Our target was the Stage 0 sporulation protein A homolog from Acetobacterium.

Target sequence: MNNQIACYIADDSSLIRKIMSGICDEMGLSVLAEYENGDSMYESLTMLERTSPDVIFLDINMPGRSGKDLLDLLLDLNPEFIIIIVSSVDDTLLIKECLELGASNFIHKNTGKNAMKEIITTTLKNNGLV

Starting antibody Fv, with each chain numbered sequentially: VH: QVQLVQSGAEVKKPGSSVKVSCKASGGSLSRSVISWVRQAPGQGLEWMGSILPMYGKTNYAQKFQGRVTITADESTSTAYMELSSLRSEDTAVYYCARLKKHSLAHWGQGTLVTVSS VL: DIQMTQSPSSVSASVGDRVTITCRASQGIRKRLNWYQQKPGKAPKLLIYAAKRLQSGVPSRFSGSGSGTDFTLTISSLQPEDFATYYCQQALRGWTFGQGTKVEIK

A model of the two together, with the target as the first chain:
Amino acid sequence: MNNQIACYIADDSSLIRKIMSGICDEMGLSVLAEYENGDSMYESLTMLERTSPDVIFLDINMPGRSGKDLLDLLLDLNPEFIIIIVSSVDDTLLIKECLELGASNFIHKNTGKNAMKEIITTTLKNNGLV
Amino acid sequence: QVQLVQSGAEVKKPGSSVKVSCKASGGSLSRSVISWVRQAPGQGLEWMGSILPMYGKTNYAQKFQGRVTITADESTSTAYMELSSLRSEDTAVYYCARLKKHSLAHWGQGTLVTVSS
Amino acid sequence: DIQMTQSPSSVSASVGDRVTITCRASQGIRKRLNWYQQKPGKAPKLLIYAAKRLQSGVPSRFSGSGSGTDFTLTISSLQPEDFATYYCQQALRGWTFGQGTKVEIK
Repeated sequence: MNNQIACYIADDSSLIRKIMSGICDEMGLSVLAEYENGDSMYESLTMLERTSPDVIFLDINMPGRSGKDLLDLLLDLNPEFIIIIVSSVDDTLLIKECLELGASNFIHKNTGKNAMKEIITTTLKNNGLV
Repeated sequence: QVQLVQSGAEVKKPGSSVKVSCKASGGSLSRSVISWVRQAPGQGLEWMGSILPMYGKTNYAQKFQGRVTITADESTSTAYMELSSLRSEDTAVYYCARLKKHSLAHWGQGTLVTVSS
Repeated sequence: DIQMTQSPSSVSASVGDRVTITCRASQGIRKRLNWYQQKPGKAPKLLIYAAKRLQSGVPSRFSGSGSGTDFTLTISSLQPEDFATYYCQQALRGWTFGQGTKVEIK
């Protein structure tokens, strides 16, 4: 547990959370928490009620606070967070804006399992975690 | 530049309560986590609790659960820490601090609370 | 709770000395460690966050290192204004300070 890379998953779809959690499990990543909305995740992270993650999988299309606003809040809270955007839409402009704000990478929700693992692995290597 | 200005020193009797204020200048408290840390004479730093005014969320150290209440008034940009059932060992300097980068980057000047009969 | 233990509790040093302070966590905290300096009668001042990142306005003679459970604050060439008490603090889950290390004139 102490040597595992820790993850949070924030997505309002229980199916997507299960798929991402399954990918994390297969990769030996520890999913410490899952959130249906960004505000509850941000609240938890600011108060450190749970163990803080290394990696956050963030759905930018969750209801409530926009994914861009949440990304900015998260990186202001801790610039060491590795944030991988998860999107159901191939919106090149929105993805570009998130990367400019400091997101580490992105995954389209319809991406195949092996390709998702490659994106996650590349992201972890680029951030010195593997 | 954010400044945190705390209320003045207080002398209290055992069994009473104290409420220390922490006013932020130069910005809203809504998105700021304000933490309270105390330091008894000759001792180290001890986290007491925090508030995130945006959601009204508080988190208290287990040691102080039940005795400490942390609140915020966004209209005056002021956070408050109230400690009840005071004992002599609660004599300390009480600091407020603003969270940035998961660190306490901006500190108030401290408020000495002396508990004596 | 995550316990933080500093070593040594005090160090006597001269201006120009290299000073090293260590901090050990009771469990892995990754790089979620902060260092603070406190002078008598003053509020603590943030020096280093995220184990090694220098806070704005902090002189470059201060550096931090470590990950996991073992962390080090180094002052490469001690100056007269560096005589103070130094605290580490974990920020992984909750908030826990070390007990402090006093750096004093030899």

Every structure and binding outcome here was computed rather than measured in an experiment.

## Step 1: light R93F

With light R93F, the binder was predicted to grip the target about the same, so we kept the starting design. In CDR-L3, arginine had rested against target R50 and T51 and hydrogen-bonded to T51. Phenylalanine lost that bond and lay against E49 and R50, apparently an even trade.

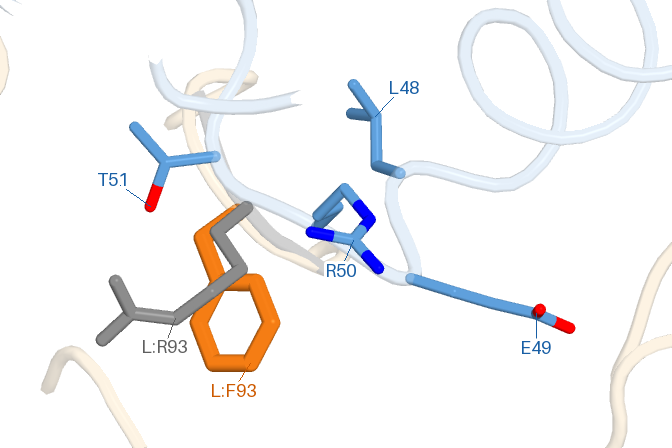
Light R93F near target E49, R50 and T51, with the old side chain gray, the new one orange and the target blue. Throughout, dashed lines are the polar contacts of just the one model drawn; the description keeps to bonds found in a majority of the models.

## Step 2: light R30F/A50E

For light R30F/A50E against the starting design, the predicted advantage went overwhelmingly to the start. The variant could not be placed reliably. R30, in CDR-L1, had formed a salt bridge with target D54 and a hydrogen bond to the S52 backbone, neither possible for phenylalanine. A50, in CDR-L2, had grazed target E80, which could repel a glutamate.

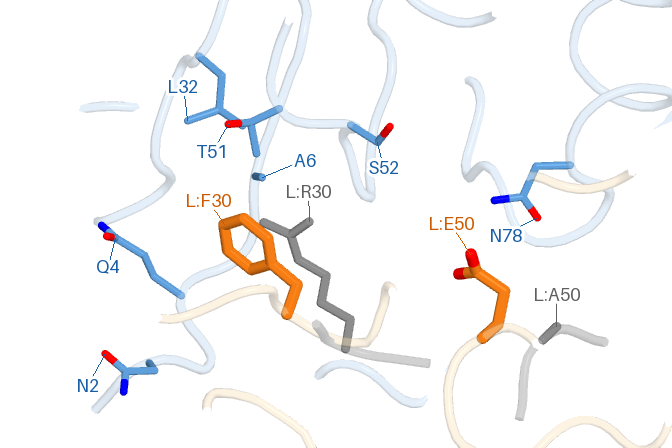
Light R30F/A50E, with target residues including T51, S52 and N78.

## Step 3: light L92I/R93S

The computation for light L92I/R93S gave essentially unaltered binding, and neither mutation was kept. In CDR-L3, isoleucine preserved leucine's contact with target T51 and its backbone hydrogen bond to S52. Serine only brushed the target loop, again suggesting that R93 was dispensable.

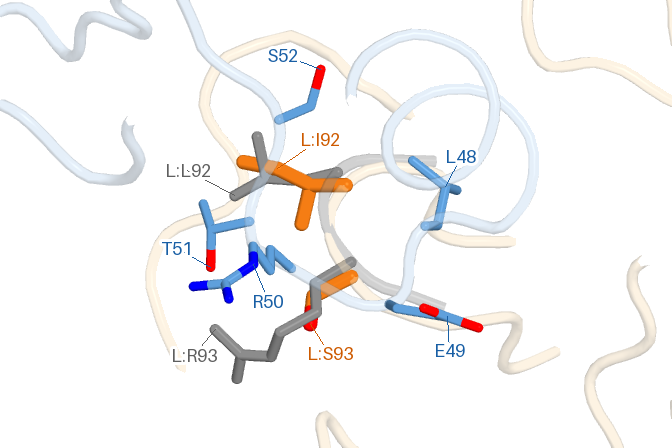
Light L92I/R93S beside target L48 through S52.

## Step 4: heavy K101F

According to the prediction, heavy K101F made the binder better at holding the target, and we carried it forward. Both residues at this CDR-H3 position made a backbone hydrogen bond to target L77 and leaned on P79. An aromatic ring probably suited proline's nonpolar face better than a flexible, charged lysine. Light W95 also gained contact with target M47.

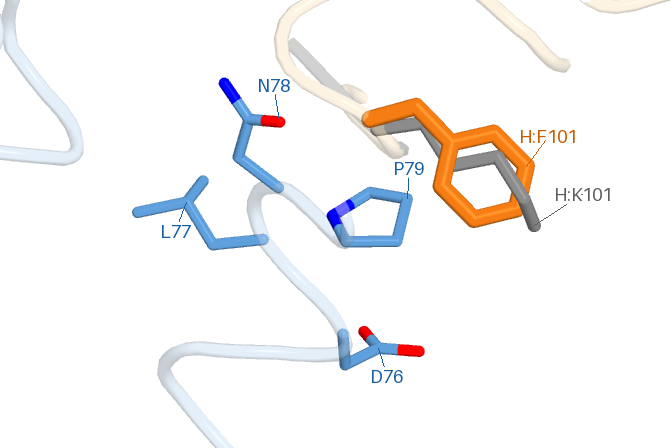
Heavy K101F beside target L77 and P79.

## Step 5: heavy K100P and light R30Q

With heavy K100P and light R30Q, predicted binding came out weaker than for the best design so far. Proline gave up the CDR-H3 salt bridge to target D76. Glutamine kept the bond to the target S52 backbone but lost the bridge to D54. With heavy H102's bond to target N78 also gone, we could not single out one cause.

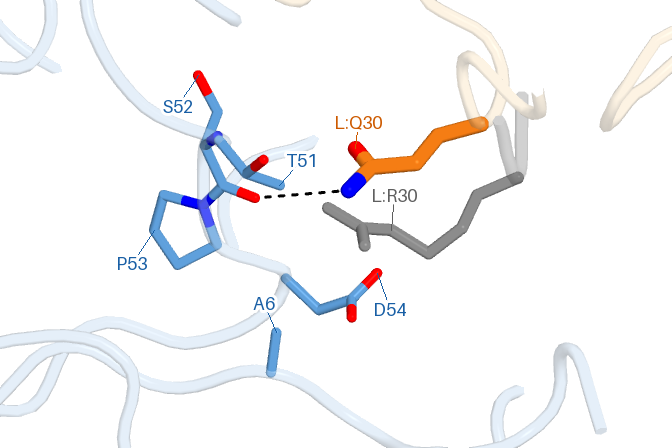
Light R30Q near target S52 and D54.

## Step 6: heavy F101P and light W95F

With heavy F101P and light W95F, the modelled grip was far worse, and no dependable pose emerged. Proline lacks a backbone NH and constrains the loop, which may have disrupted the pairing with target L77. In CDR-L3, phenylalanine offered less surface than the tryptophan that had covered target M47 and L48.

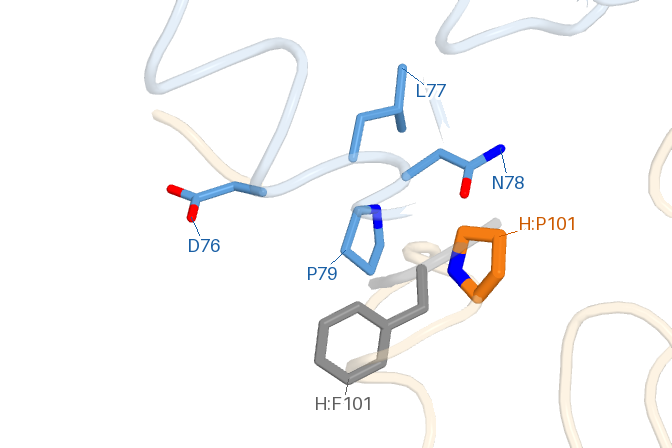
Heavy F101P near target L77 and P79.

## Step 7: light L92S/W95M

Setting light L92S/W95M against the best design so far, the prediction heavily favored the existing design. The variant's position was uncertain. Both mutations reduced nonpolar bulk in CDR-L3, where L92 had met target T51 and W95 had met M47 and L48, so lost packing was a plausible cause.

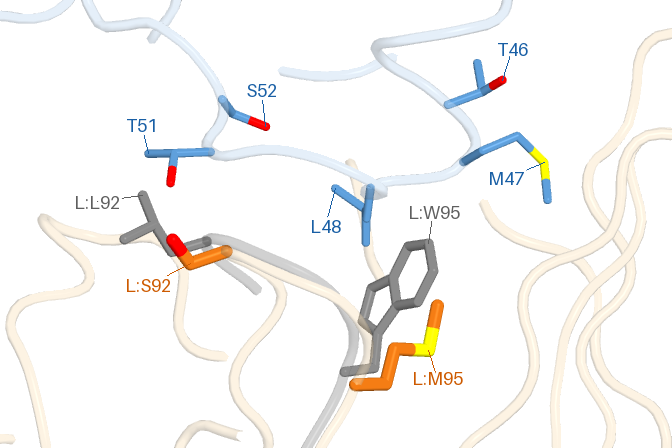
Light L92S/W95M near target M47, L48 and T51.

## Step 8: light K31R/R93I

Light K31R/R93I was computed to bind more tightly, and both mutations stayed. In CDR-L1, K31 had made no lasting contact, whereas arginine formed a salt bridge with target E80. Isoleucine at 93 gave up the hydrogen bond to target T51 but fitted along E49, R50 and T51. Either change could have supplied the gain.

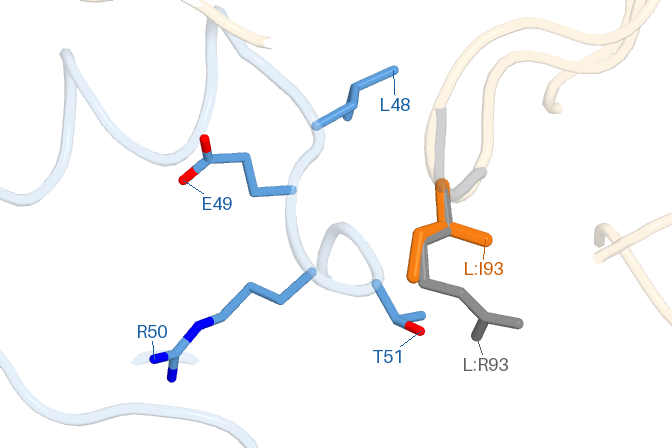
Light R93I alongside target E49, R50 and T51.

## Step 9: heavy S50D/F101Y

The prediction said that heavy S50D/F101Y made the binder much worse at holding the target, with no trustworthy pose. S50, in CDR-H2, had just reached target M47, and aspartate may have buried a charge there. Tyrosine added a hydroxyl to the ring that had faced target P79, but its effect could not be separated.

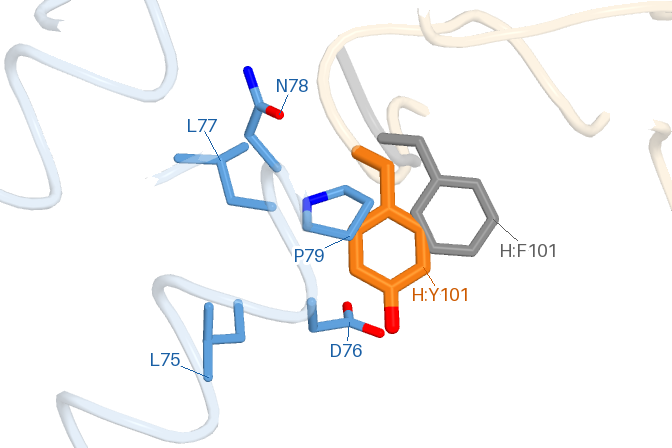
Heavy F101Y near target L77 and P79, with the variant overlaid on the earlier design's pose.

## Step 10: light G28L/R30S

With light G28L/R30S, modelled binding fell below that of the best design so far. In CDR-L1, leucine reached target M1, where glycine had made no consistent contact. Serine, however, lost the bonds to target D54 and S52, and the new packing apparently did not compensate.

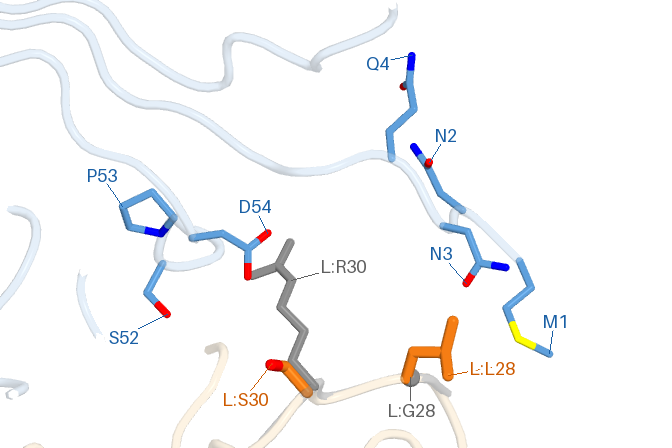
Light G28L/R30S near target M1, S52 and D54.

## Step 11: heavy V33M and light I93Q

With heavy V33M and light I93Q, the binder was expected to grip less well. Methionine in CDR-H1 touched target T46 and M47, as valine had. Glutamine added hydrogen bonds to target T51 and the E49 backbone, yet heavy N59 and light W95 both lost packing against target M47. Extra hydrogen bonds did not guarantee a better prediction.

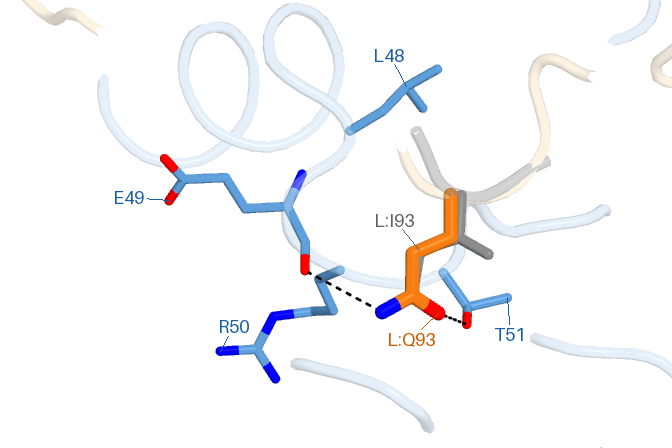
Light I93Q beside target E49, R50 and T51.

## Step 12: heavy Y55W/H102T

Between heavy Y55W/H102T and the best design so far, the latter had a large predicted advantage, and the variant found no convincing pose. Y55, in CDR-H2, had hydrogen-bonded to target D39 and R65, and tryptophan brought bulk without that hydroxyl. H102, in CDR-H3, had nestled among target L48, L77 and F81, bonding to N78 and the L45 backbone. Threonine was probably too short for that job.

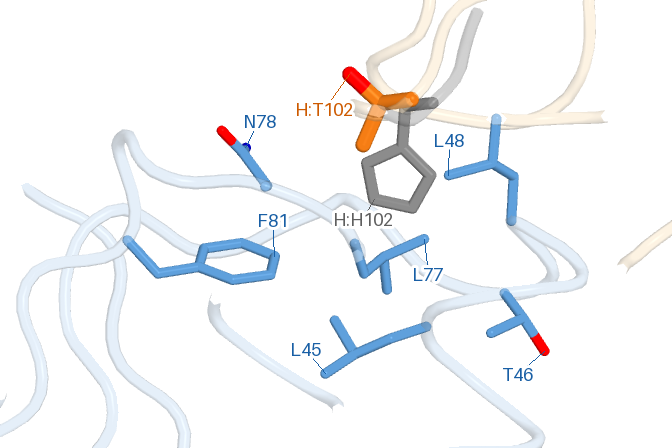
Heavy H102T among target L45, L48, L77, N78 and F81.

## Step 13: heavy R31S and light R30T

For heavy R31S and light R30T, we computed weaker binding. Serine in CDR-H1 removed a positive charge near target R65, which might have helped, but it scarcely touched target Y42. Threonine lost the bonds to target D54 and S52, pointing again to the value of light R30.

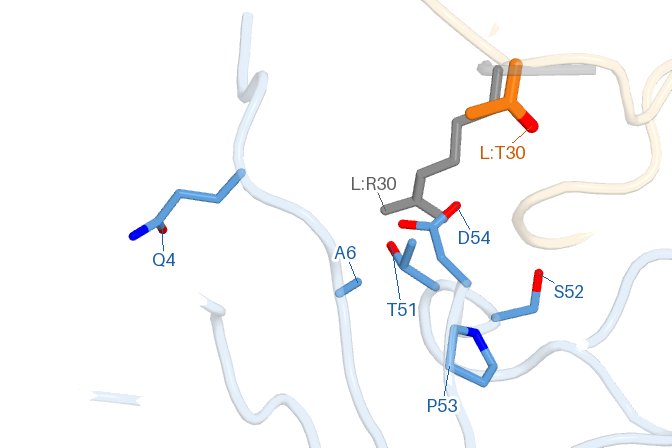
Light R30T near target S52 and D54.

## Step 14: heavy V33L/F101E

By the prediction, heavy V33L/F101E left the binder far less able to hold the target, and its placement was unresolved. Leucine may have crowded target T46 and M47. Glutamate replaced the ring against target P79 with a negative charge near D76, a likely mismatch.

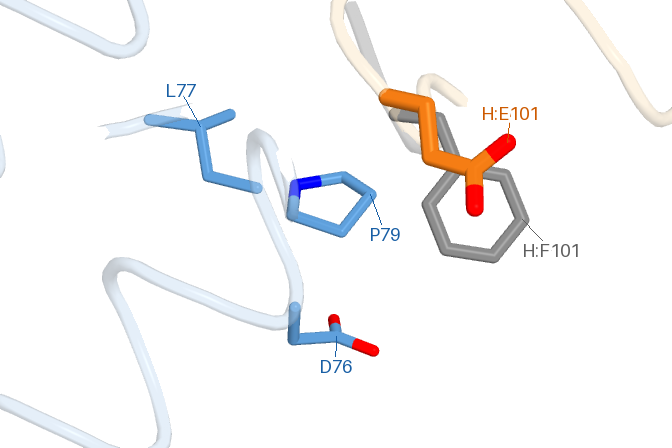
Heavy F101E near target D76, L77 and P79.

## Step 15: heavy H102M

With heavy H102M alone, predicted binding was weaker than for the best design so far. Methionine retained contact with target L48 and L77 and the backbone bond to L77. It lost F81 and the hydrogen bonds to L45 and N78, suggesting that this pocket needed histidine's ring shape and polar nitrogens.

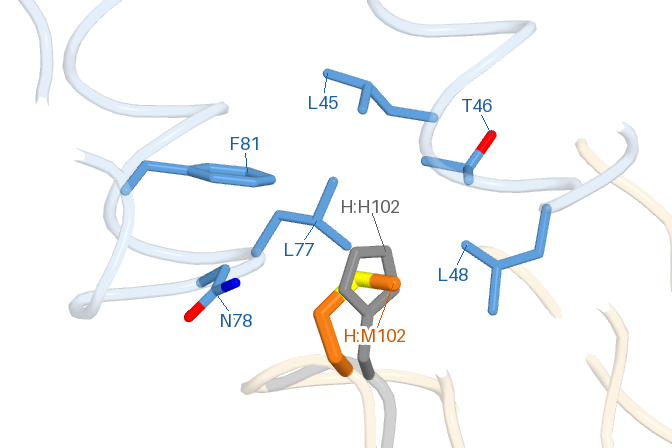
Heavy H102M among target L45, L48, L77, N78 and F81.

## Step 16: heavy Y55L and light L92I

With heavy Y55L and light L92I, the predicted grip improved, and we kept both. Leucine still lay against target D39 and E43, despite losing tyrosine's hydrogen bonds. Heavy M54 gained packing against target Y42, and heavy S50 against M47, so CDR-H2 may have settled more snugly. Isoleucine preserved the contacts with target T51 and S52. Neither mutation was tested alone.

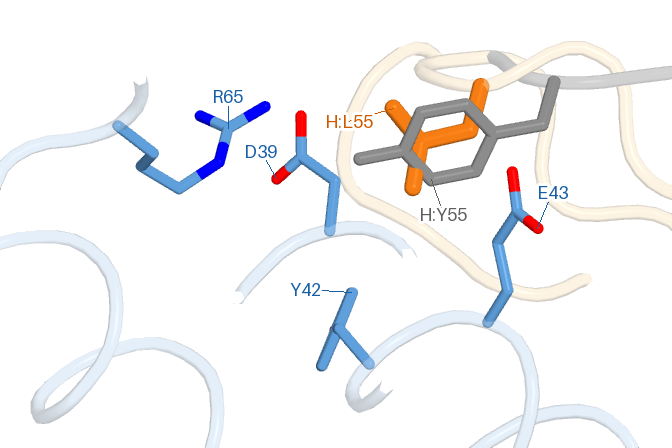
Heavy Y55L near target D39, Y42, E43 and R65.

## What this target wants

The best design overall carried heavy Y55L/K101F and light K31R/L92I/R93I, and was predicted to bind far better than the start.

Final sequence: VH: QVQLVQSGAEVKKPGSSVKVSCKASGGSLSRSVISWVRQAPGQGLEWMGSILPMLGKTNYAQKFQGRVTITADESTSTAYMELSSLRSEDTAVYYCARLKFHSLAHWGQGTLVTVSS VL: DIQMTQSPSSVSASVGDRVTITCRASQGIRRRLNWYQQKPGKAPKLLIYAAKRLQSGVPSRFSGSGSGTDFTLTISSLQPEDFATYYCQQAIIGWTFGQGTKVEIK

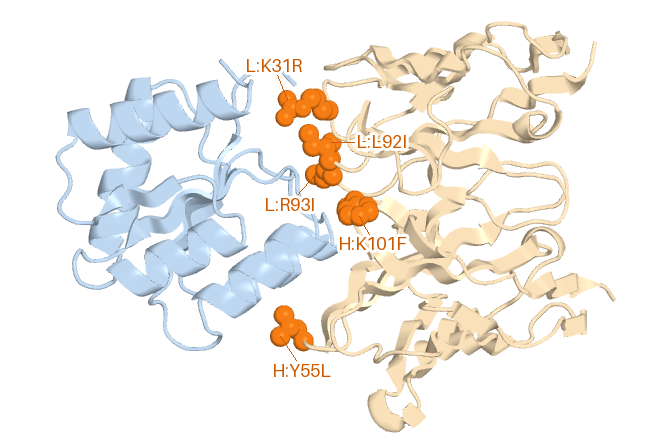
The final complex, with the target pale blue, the binder pale orange and the changed side chains as orange spheres.

So what did the predictions favor? The clearest evidence came from single mutations in CDR-H3: phenylalanine at heavy 101 against target P79, and histidine at heavy 102 to combine packing with hydrogen bonds.

Around those, the predictions favored positive charges facing target acids: light R30 at D54 and, less certainly, heavy K100 at D76. Heavy K57 and light R53 also bridged to target E49 and E80, but were never varied. The bridge from light R31 did not persist in the final model.

Nonpolar side chains suited heavy 55 and light 92 and 93, although light 93 tolerated several kinds. Heavy V33 at target T46 and light W95 at L48 seemed best left alone.

The predictions argued against replacing heavy H102 or light R30, shrinking light W95, and putting proline into CDR-H3 or acids beside nonpolar or acidic target patches. Most of those warnings came from paired mutations, so the individual blame remained an inference.